Reading a nanobody interface on a Bacillota amidohydrolase

Our starting design is a 122-residue nanobody lying across the strands and neighboring loops of a putative amidohydrolase, or omega amidase, from Bacillota. The target sequence may be just one domain of that protein.

Target: MDKIKVAAVQMPTVADKMENVRAVKDYLDKLKDYKPDFVVLPEMFCCPYQTSNFPVYAEKDGGPVWTQLSEYARQYGIYLIGGSVPEKDDQGSVYNTSYIFDRQGKQTGKHRKVHLFDIDIIGGQNF

Starting nanobody: QVQLVETGGGLVQAGGSLRLSCAASGNDSIVLARGWYRQAPGKQRELVAAILLFDELKYADSVQGRFTISRDNAKNAVYLQMNSLTPEDTAVYFCNAFTLGRSGSFRAVQYWGQGTQVTVSS

The middle of the interface is hydrophobic: binder L32, L52, L53 and F98 gather around target F38, while binder L32 and L100 meet target I81. On one side, CDR2 makes hydrogen bonds and salt bridges with target K3, D37, Y79 and R103. On the other, F106 of CDR3 reaches target E43 and S98. All structures and binding outcomes here come from computation, with nothing measured at the bench. Each candidate is compared with the parent, meaning the best design so far, and every substitution is in the binder.

Does E56I reduce the predicted affinity for the target? Yes, it does, and the parent stays. E56 in CDR2 hydrogen-bonds to target Y79 and forms a salt bridge with target R103, although it sits near the like charge of target D37. Isoleucine can make neither bond, and the candidate cannot be placed reliably. Those bonds probably outweigh the repulsion.

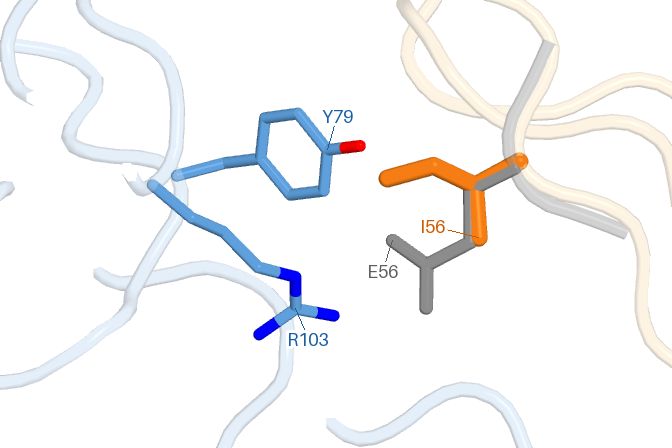
E56I laid onto the parent's pose, with the old side chain gray, the new one orange, and target Y79 and R103 blue. Throughout, dashed lines are the polar contacts of just the one model drawn; the text counts only contacts that most of the models share.

Does L52W+A108W raise, lower or preserve binding? It lowers it in the prediction, so we drop it. L52 in CDR2 nestles among target I4, D37, F38 and Y79, while A108 in CDR3 only grazes target V6. No dependable pose emerges with the tryptophans. Crowding is a plausible cause, but we cannot say which ring is responsible.

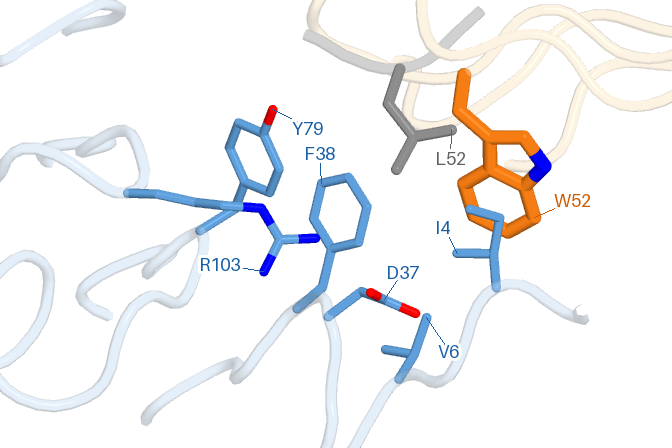
L52W among target I4, V6, D37, F38, Y79 and R103.

What is the binding outcome of L32K+F98H? A large predicted reduction, and the parent stands. L32 in CDR1 lies against target F38 and I81, and F98 in CDR3 against target V6 and F38. The candidate has no convincing placement. Presumably this oily surface offers a charged or polar side chain little in return for shedding water, though the two effects cannot be separated.

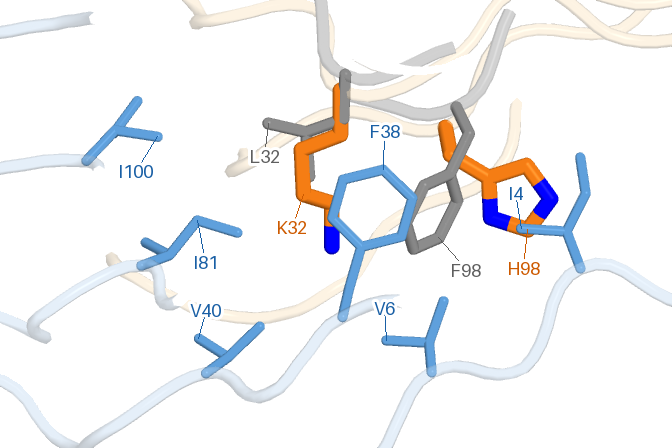
L32K+F98H with target V6, F38, I81 and their neighbors.

Should we worry that E56R+F106Y might harm binding? Yes, binding is predicted to worsen, and neither substitution is kept. Arginine puts a positive charge where E56 pairs with target R103. Tyrosine adds a hydroxyl to a ring already surrounded by target E43, S84, S98 and K113. The new contacts are uncertain. E56I gives us reason to suspect the lost glutamate, but that does not clear the tyrosine.

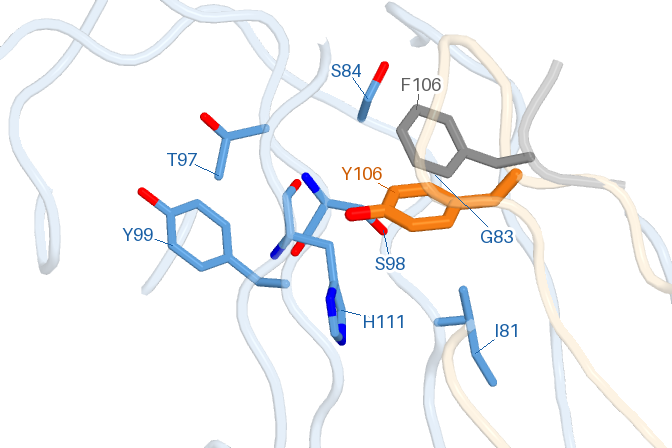
F106Y laid onto the parent's pose, near target I81, G83, S84, S98 and H111.

Do we keep or toss F98Y+G104E? Either would do, since predicted binding is about the same, and we stay with the parent. The ring at binder 98 keeps target V6 and trades F38 for I4. In CDR3, G104 has a backbone hydrogen bond to target K113, whereas E104 finds no lasting partner. Binder L100 gains target V40 and binder F106 gains target G83, so gains may offset losses.

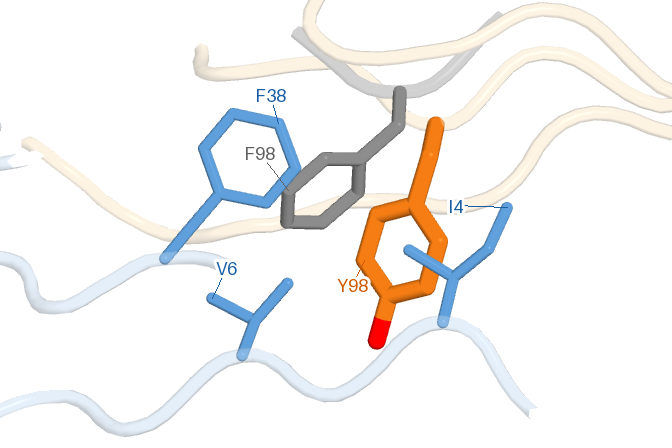
F98Y beside target I4, V6 and F38.

What happens if we go with A50N? Predicted binding gets weaker, so alanine stays. Its methyl group in CDR2 rests on target I4, and with asparagine the complex has no trustworthy arrangement. A larger, polar amide is probably a poor match for this small hydrophobic contact.

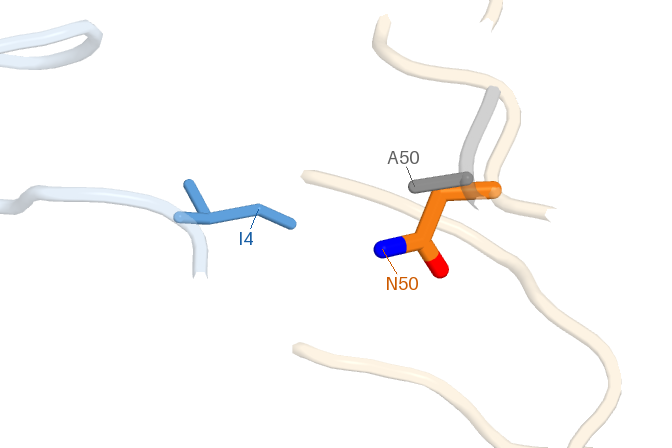
A50N next to target I4.

Does F98L+S105G reduce the modelled affinity? No, it raises it, and this becomes the parent. Where F98 presses on target V6 and F38, L98 merely brushes target I4 and V6. Binder 105 skims target E43 before and after. Elsewhere, binder L100 gains target V40, and binder F106 exchanges target K113 for G83. A smaller side chain and a flexible glycine may let CDR3 settle better. Yet the same gains appear with F98Y+G104E, so contacts alone do not explain the improvement.

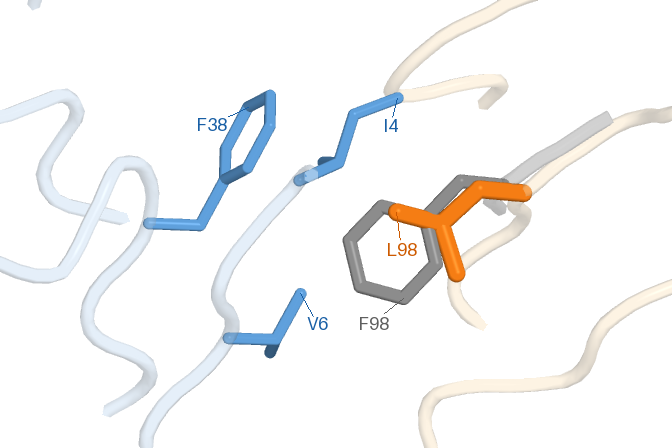
F98L with target I4, V6 and F38.

Would you expect I30P+R102M to raise, lower or preserve binding? It is predicted to preserve it, and the parent is retained. In CDR1, I30 leans on target I100, while proline only grazes target I100 and H111. In CDR3, R102 lightly touches target H111, R112 and K113, while methionine lies against H111 and makes a backbone hydrogen bond to K113. Binder L98 gains target F38 as binder L100 loses target V40. The exchanges may simply cancel.

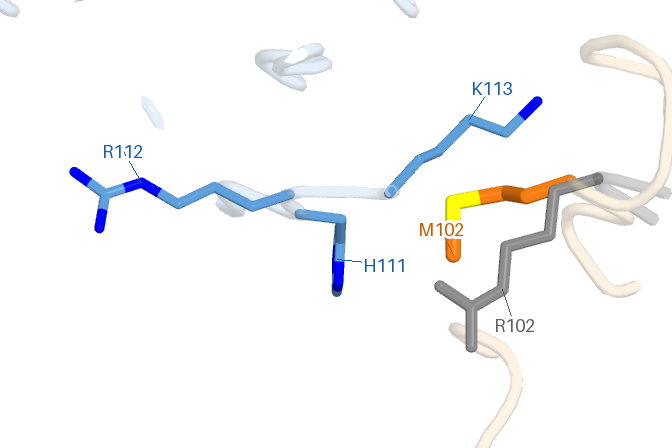
R102M alongside target H111, R112 and K113.

What comes of R102L alone? No meaningful shift in predicted binding, so arginine remains. Leucine replaces those glancing contacts with firmer packing on target H111. The position appears tolerant, and closer packing there brings no evident reward.

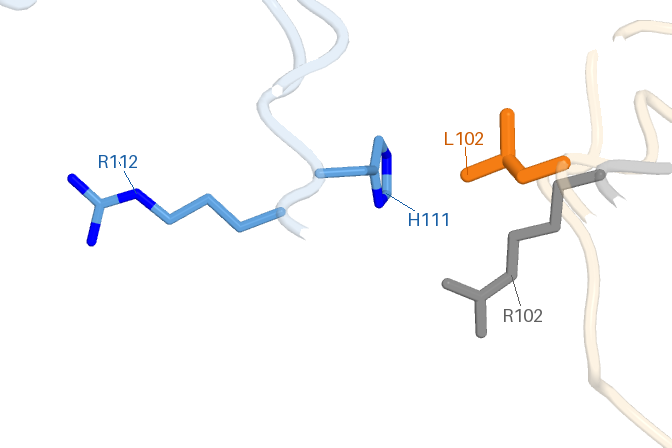
R102L near target H111 and R112.

Is there reason to fear K58R+R102L? No, it seems to leave computed binding alone, and the parent is unchanged. Like lysine, R58 in CDR2 hydrogen-bonds to the backbone of target K3 and forms a salt bridge with target D37, though it also sits near the positive target R103. Binder L102 again meets target H111, and binder L98 gains target F38. Keeping the charge at 58 apparently keeps its role.

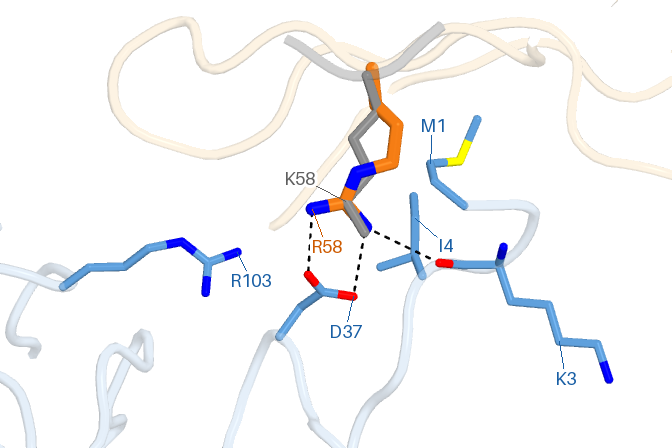
K58R among target M1, K3, I4, D37 and R103.

Is Y59K+L100D one to keep or to toss? Toss it, because predicted binding is far worse. Y59 in CDR2 hardly reaches target D2, but L100 in CDR3 sits on target V40 and I81. The candidate yields no reliable pose. A carboxylate against those hydrocarbon side chains is the likelier culprit, although neither substitution is tested alone.

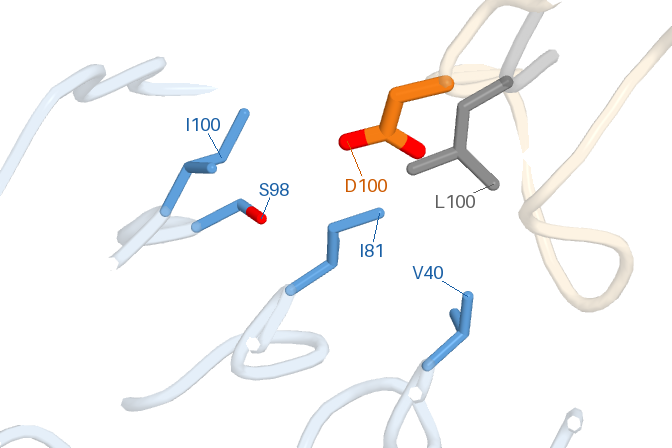
L100D with target V40, I81, S98 and I100.

What happens to binding with F54D? It is predicted to improve greatly, giving us a new parent. F54 in CDR2 rests on target T108, whereas aspartate lies against target Y79 and hydrogen-bonds to it, despite the nearby negative charge of target D102. Binder L98 gains target F38, and binder L52 loses target I4. The benefit could come from the new bond, from removing a bulky ring, or from both.

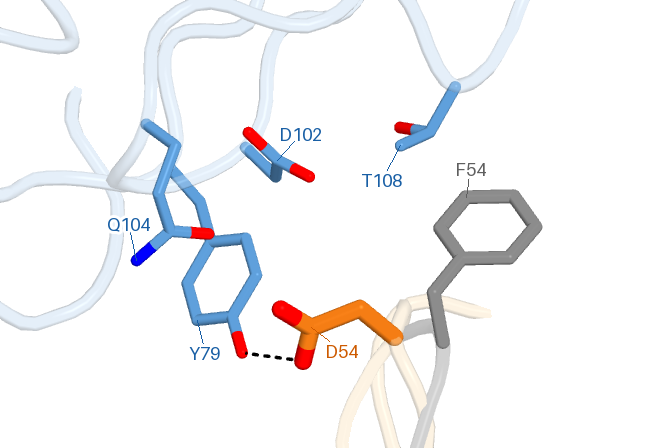
F54D amid target Y79, D102, Q104 and T108.

Does D54A+K58R cost us affinity? No, predicted affinity rises, and both substitutions are carried forward. A54 gives up the bond to target Y79 and contacts target D102 without charge repulsion. R58 keeps lysine's bonds to target K3 and D37, remains near target R103, and adds packing on target D2. Binder L52 regains target I4, while binder L98 loses target F38. The earlier neutral result with K58R points toward alanine, but that was a different parent, so credit stays with the pair. Small size at 54 would explain both aspartate and alanine better than the hydrogen bond does.

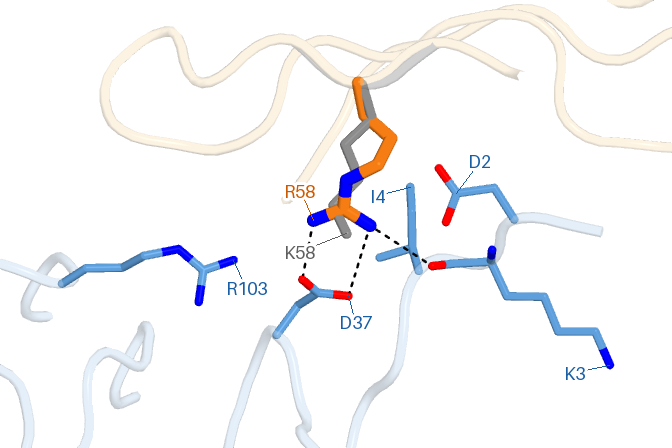
K58R beside target D2, K3, I4, D37 and R103.

Will L53M raise, lower or preserve binding? The prediction is that it preserves it, so leucine stays. Both residues lie against target F38 and Y79 and make a backbone hydrogen bond to Y79. Methionine also reaches target I100, and binder R102 adds packing on target E43 and a hydrogen bond to the backbone of target N96. Extra contacts need not mean a better design.

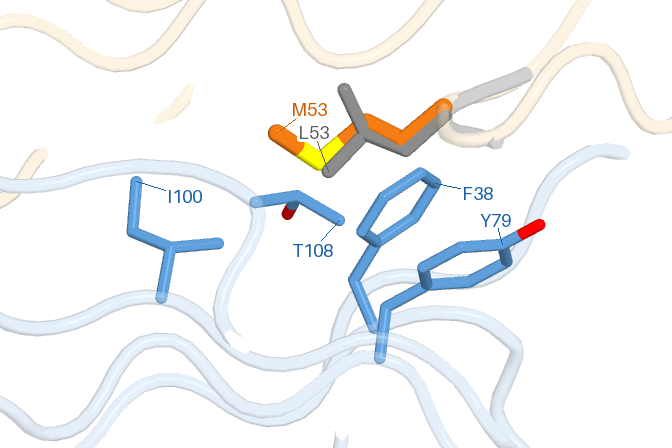
L53M with target F38, Y79, I100 and T108.

What is the outcome of L53A+Y59Q? A reduction in predicted binding, and we discard it. A53 keeps the contact and backbone bond with target Y79 but no longer reaches target F38. Binder 59 grazes target D2 either way. Binder R102 loses the salt bridge to target E43, hydrogen bond to N96 and packing on K113 that it has in this parent. Binder L98 gains target V6 and F38, and binder F106 gains target S84, evidently without compensating. Shortening residue 53 is a reasonable suspect, though it is not isolated.

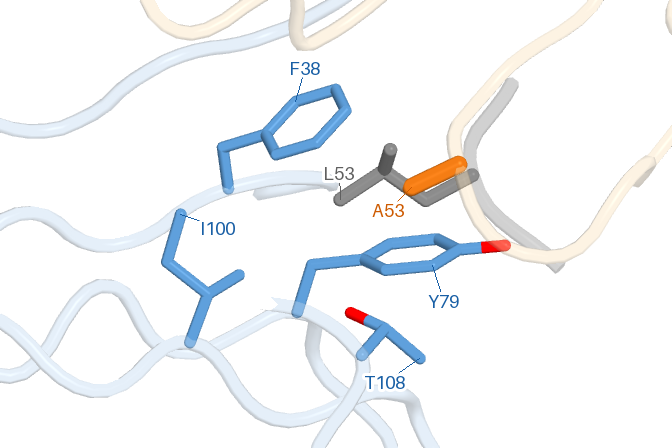
L53A near target F38, Y79, I100 and T108.

The best design overall carries F54A+K58R+F98L+S105G. It has a confidently modelled interface and is predicted to bind far better than the start.

Final nanobody: QVQLVETGGGLVQAGGSLRLSCAASGNDSIVLARGWYRQAPGKQRELVAAILLADELRYADSVQGRFTISRDNAKNAVYLQMNSLTPEDTAVYFCNALTLGRSGGFRAVQYWGQGTQVTVSS

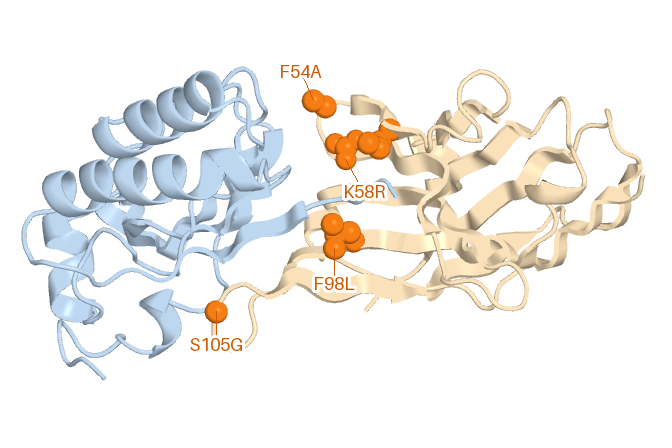
The whole final complex, with the target pale blue, the binder pale orange, and side chains that differ from the start as orange spheres.

So what does this target want from a binder? The predictions favor medium-sized hydrophobic side chains over its strands, with leucines at binder 32, 52, 53 and 100 covering target I4, F38, V40, Y79 and I81. Methionine also serves at 53, and binder F106 extends the interface toward target G83 and S98. At the edge they favor matched charges: glutamate at binder 56 for target Y79 and R103, and arginine or lysine at binder 58 for target D37 and the K3 backbone.

They also favor small residues at binder 50 and 54, and leucine at 98 together with glycine at 105, while 102 accepts several side chains. They argue against losing the glutamate at 56 and, on the evidence of paired substitutions, against charges at 32 or 100, tryptophans at 52 and 108, and trimming 53 until it no longer reaches target F38.